How can an antibody grip a surface where acidic, basic and greasy side chains lie side by side? Covering nonpolar atoms is generally rewarding, but burying a charge without a partner is costly. A DUF3024 domain-containing protein from Pseudonocardiaceae poses this problem across a patch of helix, strand and loop.

Target: MSPVPEFALRQVERWCAQKVPERMRDEIRVECKRRGRSLTIVERRAPSPLLGSDWTEQKVAQLRLGEDDVWSVMWADRNGRWRSYPEAPRAAQPVPLLEEIDSNPHGVFWG

Starting antibody Fv: VH: QVQLQESGPGLVAPSQSLSITCTVSGFSLTSYDVNWVRQPPGKGLEWLGMIRKDGSTAYNSALKSRLSISKDNSKSQVFLKMNSLHTDDTARYYCARFSPLDPNYWGQGTTVTVSS VL: DIVLTQSPASLSASVGETVTITCRASGNVNRFMAWYQQKQGKSPQLLVYYFNKLADGVPSRFSGSGSGTQYSLKINSLQPDDFGSYYCQHFYDDPLTFGGGTKLEIK

Structure prediction before any mutation:
């Protein structure tokens, strides 16, 4: 099974880096984790007395590249399980799905 | 218990300077930024500026030439000074601990009236 | 500077109704948004922080939502204590501006 295209990975990584202003990176980060043909977007919060001694990790969204090389987006339910998001059509590139995650019209992304 | 309390002059003449002290408790000024906000009677909230935990400041650009914010970490006090007062500066002045990711805390505010 | 445009500027509603107040930012504030309630003569009271987190003691009939440039505060089943003014504020970049406010009045 071929990995995700390098251009798509870098596109998502750049998008993640733009979610947090530089001054906030010591408190919050948005990161992309690749596993096979999936790109998982997470939000991480820095250690604090309220949050514990390690950076936290919360699922934001997952982009999946199908066998037909078309992308879909998944959201995480309150049990942490990935669920399909049919409100966004599958796309040849990540950008339309990233725009959907940004606008968050149904409130299922970003925890 | 996080608390902020403002103490100011009440009445000030035009062209004079305003000085307000914010006394904080329940947190250290070396760990959190403190912000100033005002609200003229019957009007909305206006951010004035802040002093960050590292001592750097930022100001509302429309008021920057007249504002100065400083602090004394050891006394848990933050100071707002505003020069060249106009009657339009009549407002309730608040200090607040704003956090983009966590709950915010406000003082009760102090009313400053600029009048002859 | 990022400008927050609240709408409506005022609104009348009855007890038991559901209302939604919106806050549109002139630039992406990336969920660094809070909502306040202010009763006449009192300081602002935090309702929602980091776009959708309820402050301690705030009833669950309040909810915040949004992302990017569009944010909303929803109040289900209005109670008499809910009438007053509401403000949004962003924390993305200096200055940390407020919306112009929404006055919620009893019909």
């Amino acid at each position: 099974m071929s990995p995700v295209p390098e251009f798509a990975l870098r596109q998502v990584e750049r998008w993640c880096a733009q979610k947090v202003p530089e001054r906030m990176r010591d408190e919050i980060r948005v990161e992309c984790k690749r596993r096979g043909r999936s790109l998982t977007i997470v939000e991480r919060r820095a250690p604090s007395p309220l949050l514990g001694s390690d950076w936290t990790e919360q699922k934001v969204a997952q982009l999946r590249l199908g066998e037909d090389d078309v992308w879909s987006v998944m959201w995480a339910d309150r049990n942490g399980r990935w669920r399909s998001y049919p409100e966004a059509p599958r796309a040849a590139q990540p950008v339309p799905l990233l725009e959907e995650i940004d606008s968050n019209p149904h409130g299922v992304f970003w925890g | 218990q996080v608390q902020l309390q403002e103490s100011g002059p009440g009445l000030v003449a035009p062209s004079q300077s305003l000085s307000i002290t914010c006394t904080v408790s329940g947190f250290s000024l070396t760990s959190y930024d403190v912000n100033w906000v005002r609200q003229p009677p019957g009007k909305g909230l206006e951010w004035l500026g802040m002093i960050r935990k590292d001592g750097s400041t930022a100001y509302n650009s429309a008021l920057k030439s007249r504002l100065s914010i400083s602090k004394d970490n050891s006394k848990s006090q933050v100071f707002l000074k505003m020069n060249s007062l106009h009657t339009d500066d009549t407002a309730r002045y608040y200090c607040a601990r704003f956090s983009p990711l966590d709950p915010n805390y406000w003082g009760q505010g102090t009313t400053v009236t600029v009048s002859s | 500077d990022i400008v927050l445009t609240q709408s409506p500027a005022s609104l009348s509603a009855s007890v038991g109704e559901t209302v939604t107040i919106t806050c549109r930012a002139s630039g992406n504030v990336n969920r660094f948004m809070a909502w306040y309630q202010q009763k006449q003569g009192k300081s602002p009271q935090l309702l929602v922080y980091y776009f959708n987190k309820l402050a301690d003691g705030v009833p669950s009939r309040f909810s915040g939502s949004g992302s990017g440039t569009q944010y909303s505060l929803k109040i289900n089943s209005l109670q008499p204590d809910d009438f007053g003014s509401y403000y949004c504020q962003h924390f993305y970049d200096d200055p940390l501006t407020f919306g112009g406010g929404t006055k919620l009045e009893i019909k």

All structures and binding outcomes here come from computation, not from laboratory measurement. Numbering is sequential along each chain, and antibody residues are marked VH or VL. Each candidate is built on, and compared with, the best design so far, called the reference.

## Candidate 1

What do VH K53H in CDR-H2 and VH L101V in CDR-H3 do to the starting design?

Prediction: The candidate underperforms badly in silico, with no reliable pose. VH Lys53 has no steady contact, whereas VH Leu101 packs against target Met24, Glu27, Ile28 and Arg45. The shorter valine may not span that patch, though neither substitution is tested alone.

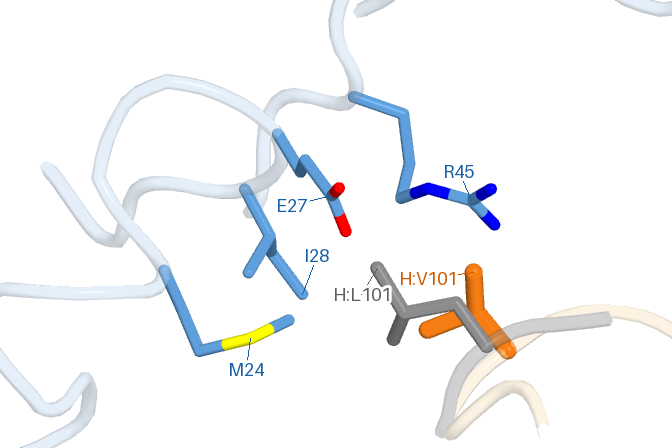
VH L101V laid onto the earlier pose by target Met24, Glu27, Ile28 and Arg45, with the old side chain gray, the new orange and the target blue. Only one of the repeated predictions is pictured each time, with dashes for its possible hydrogen bonds; the description keeps to bonds found in a majority of the models.

## Candidate 2

How do VH S99R in CDR-H3 and VL K53N in CDR-L2 fare?

Prediction: The effect is positive, and this becomes the reference. VH Ser99 has no lasting contact, but arginine forms a salt bridge with target Glu27. VL position 53 stays out of contact, so the new charge pair is the likelier explanation. VL Asn30 also gains hydrogen bonds to target Gln18 and Lys19.

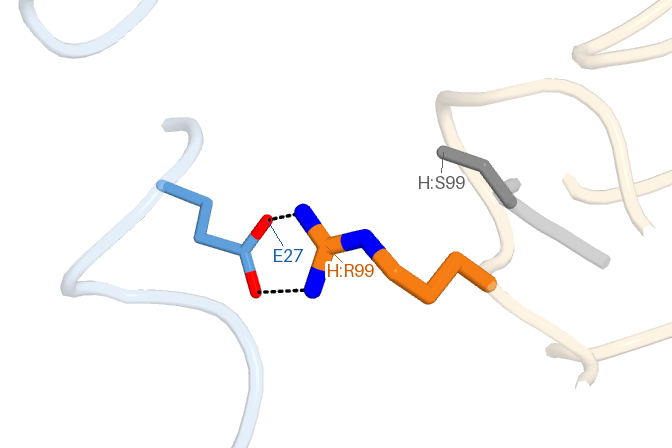
VH S99R with target Glu27.

## Candidate 3

What follows from VL F32Y in CDR-L1 with VL Y50T in CDR-L2?

Prediction: The effect is strongly negative, leaving no dependable pose. In the reference, VL Phe32 rests on target Pro21 and Met24, while VL Tyr50 covers target Ile28 and hydrogen-bonds to Glu43. An added hydroxyl may disturb the first patch, and threonine probably cannot reach across the second.

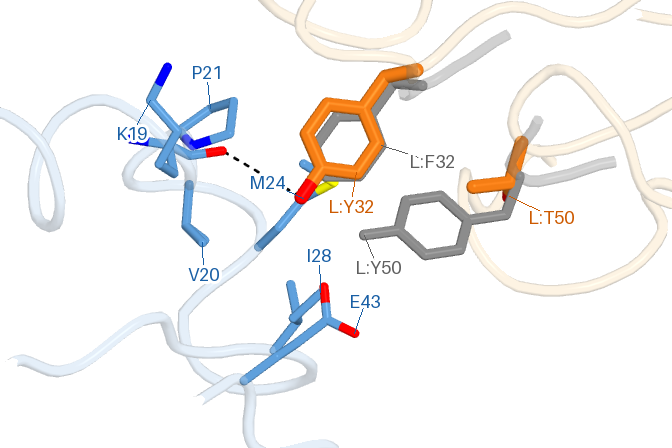
VL F32Y and Y50T near target Pro21, Met24, Ile28 and Glu43.

## Candidate 4

What about VH S56N in CDR-H2 plus VL R31Q in CDR-L1?

Prediction: This pair underperforms in silico. VH position 56 makes no steady contact either way, and VL Gln31 packs on target Trp110 as arginine does. Arginine's charge may suit the aromatic ring better. VH Arg52 also ends up near target Arg23, a possible repulsion.

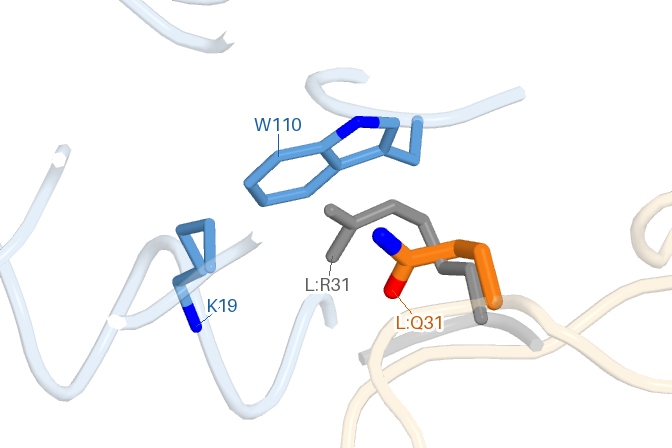
VL R31Q with target Lys19 and Trp110.

## Candidate 5

How does the reference respond to VH P100V, VL R31V and, in CDR-L3, VL Y92M?

Prediction: The effect is negative. VH Val100 keeps proline's contact with target Met24 and adds a backbone hydrogen bond to Glu27. However, VL Val31 leaves target Trp110, and VL Met92 keeps Pro21 but loses tyrosine's hydrogen bonds to Gln18 and Arg23. These losses plausibly outweigh the gain.

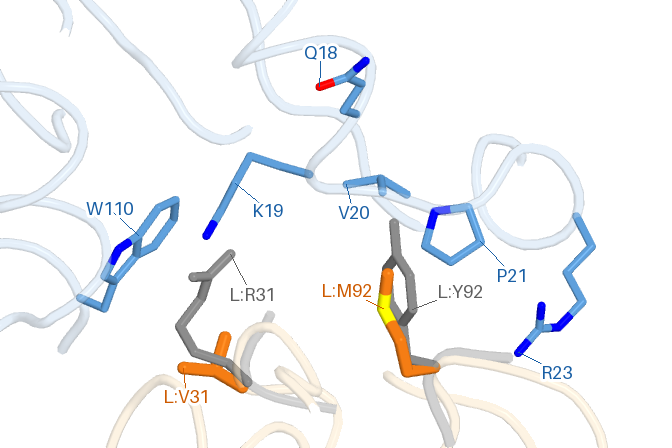
VL Y92M and R31V near target Gln18, Pro21, Arg23 and Trp110.

## Candidate 6

What happens when VH P100F accompanies VL Y50G?

Prediction: The candidate underperforms in silico, and its pose shifts. VH Phe100 still touches target Met24 and gains the backbone bond to Glu27. Glycine at VL 50 gives up tyrosine's contacts with target Ile28 and Glu43, probably the costlier change.

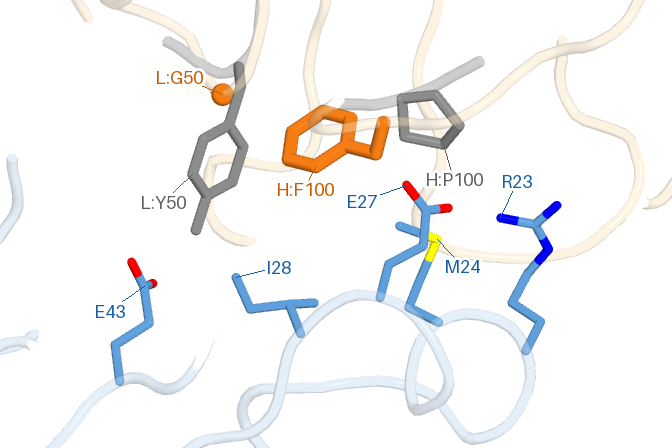
VH P100F and VL Y50G near target Met24, Glu27, Ile28 and Glu43.

## Candidate 7

Where do VH R99T, VL N30F and VL R31N lead?

Prediction: The effect is sharply negative. VH Thr99 loses the salt bridge to target Glu27. In a shifted pose, VL Phe30 trades asparagine's bonds to target Gln18 and Lys19 for contacts with Ile28, Arg45 and Trp110, while VL Asn31 leaves Trp110 and only grazes Arg45. The new packing apparently cannot replace the lost polar pairings.

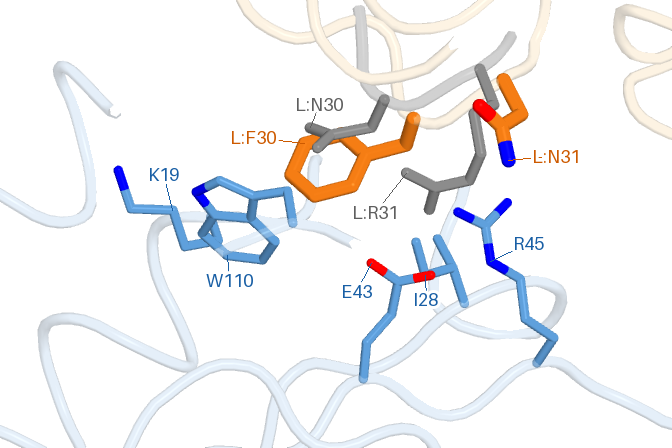
VL N30F and R31N, with the old binder laid onto the new pose, near target Lys19, Ile28, Arg45 and Trp110.

## Candidate 8

How do VH P100W, VL N30M and VL F32W work out?

Prediction: They underperform by a wide margin in silico, and no credible pose emerges. Both tryptophans replace smaller residues touching target Met24, so crowding is plausible. Methionine also lacks the amide with which VL Asn30 bonds to target Gln18 and Lys19.

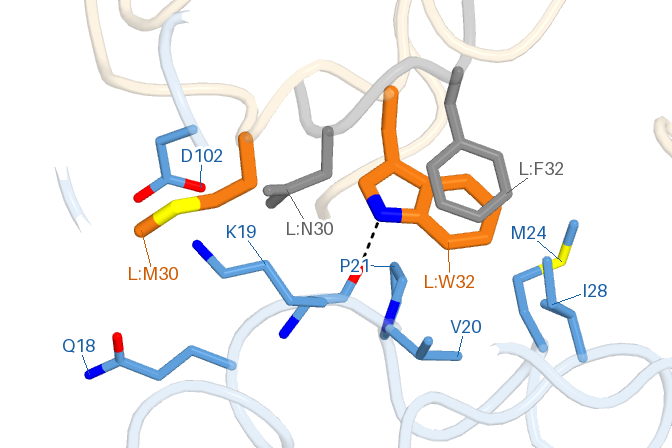
VL F32W and N30M near target Gln18, Lys19, Pro21 and Met24.

## Candidate 9

What comes of combining VH R99T, VL R31I and VL Y92G?

Prediction: A large negative effect, with the pose unresolved. The substitutions remove the charge facing target Glu27, the arginine against Trp110 and the ring on Pro21. Their individual costs cannot be separated.

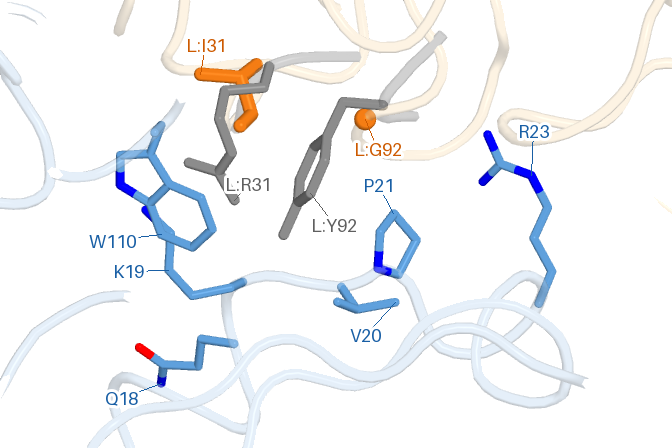
VL Y92G and R31I near target Pro21, Arg23 and Trp110.

## Candidate 10

What if the neighbouring substitutions VL R31V and VL F32Y come together?

Prediction: The candidate falls far behind in silico and has no trustworthy pose. The original residues cover target Trp110, Pro21 and Met24. Candidate 5 retains a pose with R31V, which casts suspicion on F32Y or the combination.

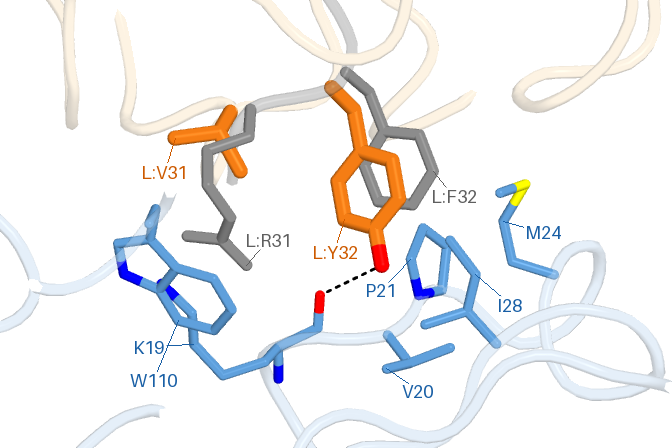
VL F32Y and R31V near target Pro21, Met24 and Trp110.

## Candidate 11

What is the result of VH D102T in CDR-H3 with VL Y92F?

Prediction: The pair outperforms in silico and becomes the reference. VH Asp102, initially paired with target Arg45, by now sits near Glu27. Threonine makes no steady contact but removes that like-charge encounter. VL Phe92 loses tyrosine's bond to target Gln18, keeps its backbone bond to Arg23, and extends its packing from Pro21 to Lys19 and Val20. Either change could help.

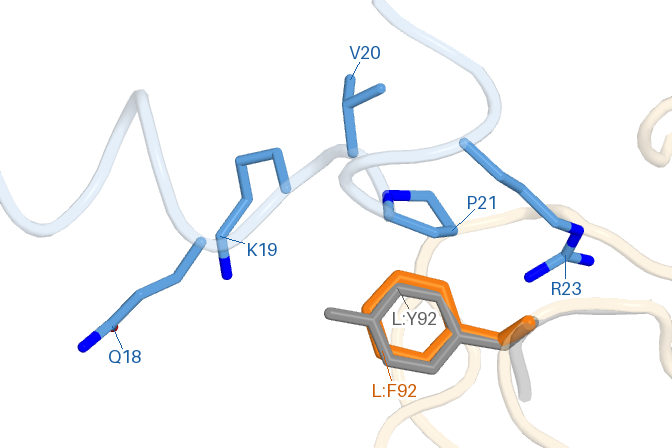
VL Y92F with target Gln18, Lys19, Val20, Pro21 and Arg23.

## Candidate 12

How does this reference take VL F32D and, in CDR-L2, VL F51L?

Prediction: The effect is heavily negative, without a convincing pose. Aspartate replaces the ring on target Pro21 and Met24, where a buried charge would probably be costly. Leucine replaces a ring on target Trp110, with unclear consequences.

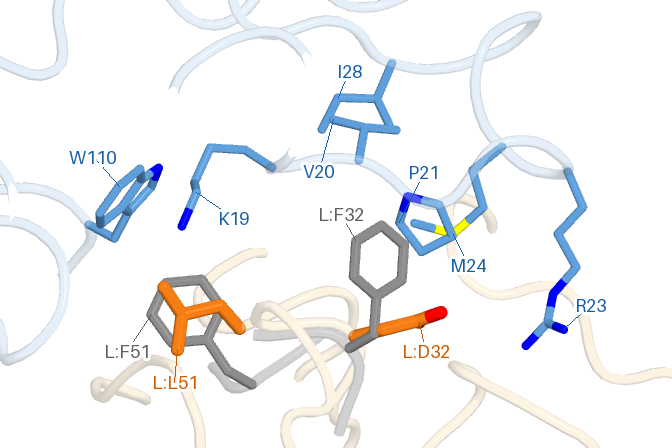
VL F32D and F51L near target Pro21, Met24 and Trp110.

## Candidate 13

What do VL R31Y and VL Y50V bring?

Prediction: A steep drop in silico, with no settled pose. Tyrosine displaces the arginine on target Trp110. Valine is probably too short to copy VL Tyr50's packing on target Ile28, Glu43 and Arg45, and cannot supply its hydrogen bond to Glu43.

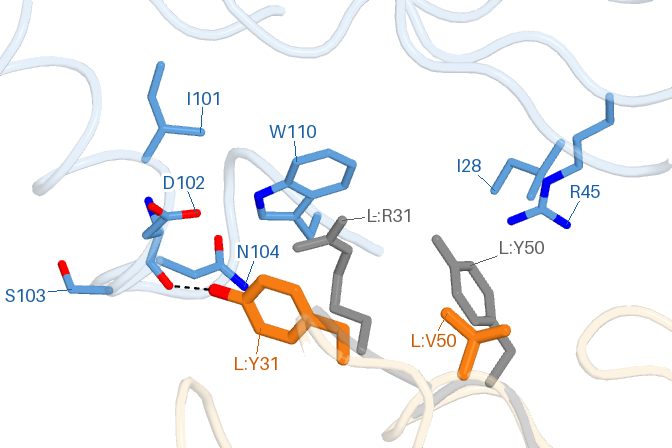
VL R31Y and Y50V near target Ile28, Arg45 and Trp110.

## Candidate 14

What changes with VH P100A, VL F51S and, in CDR-L3, VL F91N?

Prediction: The effect is positive, so all three carry into the reference. VH Ala100 gives up target Met24 but, having the backbone NH that proline lacks, bonds to Glu27. Valine and phenylalanine make this bond in losing candidates, so it guarantees nothing. VL Asn91 keeps the backbone bond to target Arg23, adds a side-chain bond and packs on Met24. VL Ser51 lets go of target Trp110. Elsewhere, VH Thr102 bonds to target Glu27 and VL Arg31 pairs with Glu43. The richer polar network may explain the shared gain.

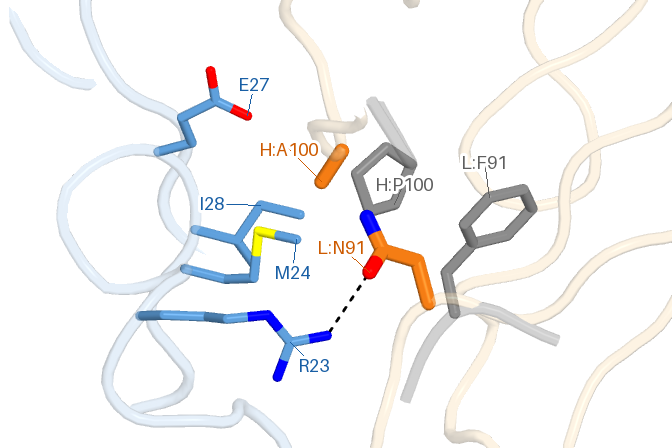
VL F91N and VH P100A near target Arg23, Met24, Glu27 and Ile28.

## Candidate 15

How do VL N91W and VL F92D compare?

Prediction: They underperform severely in silico. Both backbones still bond to target Arg23, but VL Trp91 loses asparagine's side-chain bond and Met24 contact, and VL Asp92 abandons Pro21. A new salt bridge from VL Asp94 to target Arg23 evidently does not compensate.

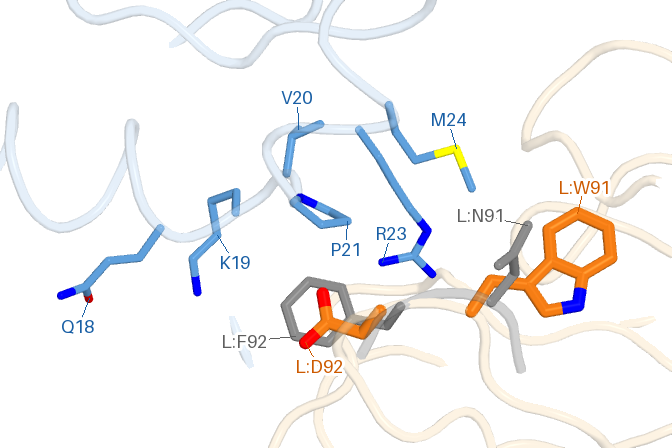
VL F92D and N91W near target Pro21, Arg23 and Met24.

## Candidate 16

What does VH L101G do alongside VL F32Y?

Prediction: The effect is strongly negative. VH Gly101 keeps a backbone bond to target Glu27 but loses leucine's packing on Glu27, Ile28 and Arg45, and VH Arg99 and Thr102 lose polar contacts too. VL Tyr32 retains most of its packing and bonds to the backbone of target Lys19, so the missing leucine looks the likelier cause.

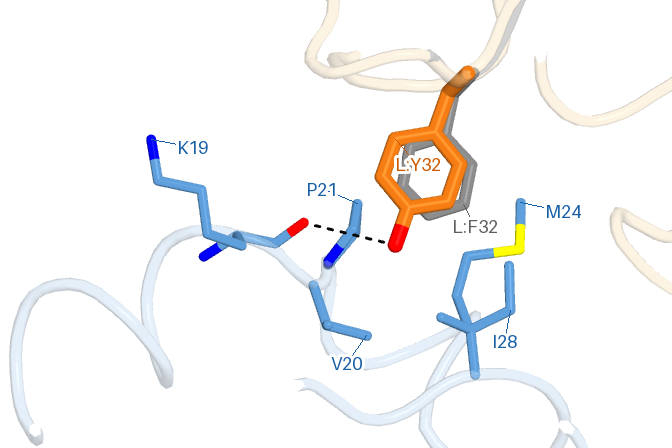
VL F32Y with target Lys19, Val20, Pro21, Met24 and Ile28.

## What the predictions favor

Candidate 14 is the best overall, far outperforming the start in silico with a confidently modelled interface. It carries VH S99R, P100A and D102T, and VL F51S, K53N, F91N and Y92F.

Final design: VH: QVQLQESGPGLVAPSQSLSITCTVSGFSLTSYDVNWVRQPPGKGLEWLGMIRKDGSTAYNSALKSRLSISKDNSKSQVFLKMNSLHTDDTARYYCARFRALTPNYWGQGTTVTVSS VL: DIVLTQSPASLSASVGETVTITCRASGNVNRFMAWYQQKQGKSPQLLVYYSNNLADGVPSRFSGSGSGTQYSLKINSLQPDDFGSYYCQHNFDDPLTFGGGTKLEIK

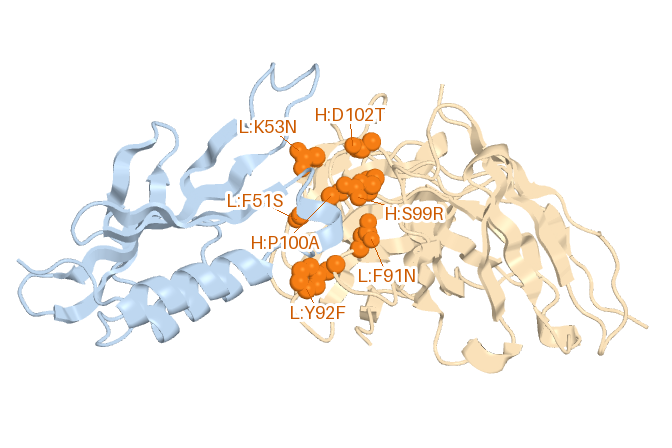
The final complex, with the target pale blue, the binder pale orange and side chains that differ from the start as orange spheres.

The predictions favor a nonpolar core: leucine at VH 101 against target Ile28 and Arg45, phenylalanine at VL 32 over Val20, Pro21, Met24 and Ile28, and another phenylalanine at VL 92 on Pro21. Tyrosine at VL 50 combines packing with a hydrogen bond to target Glu43.

Around that core, they favor matched polar partners. Target Asp26 and Glu27 take arginine at VH 99, and Glu27 also accepts hydrogen bonds from the VH 100–102 backbone and a neutral threonine at VH 102. Asparagines at VL 30 and 91 suit target Lys19 and Arg23, while arginine at VL 31 serves both Trp110 and Glu43.

They discourage shrinking VH Leu101 or VL Tyr50, replacing VL Arg31 or Phe32, and placing acids beside target Glu27 or on the Pro21 patch. Since every candidate combines substitutions, these preferences remain inferences about predicted binding.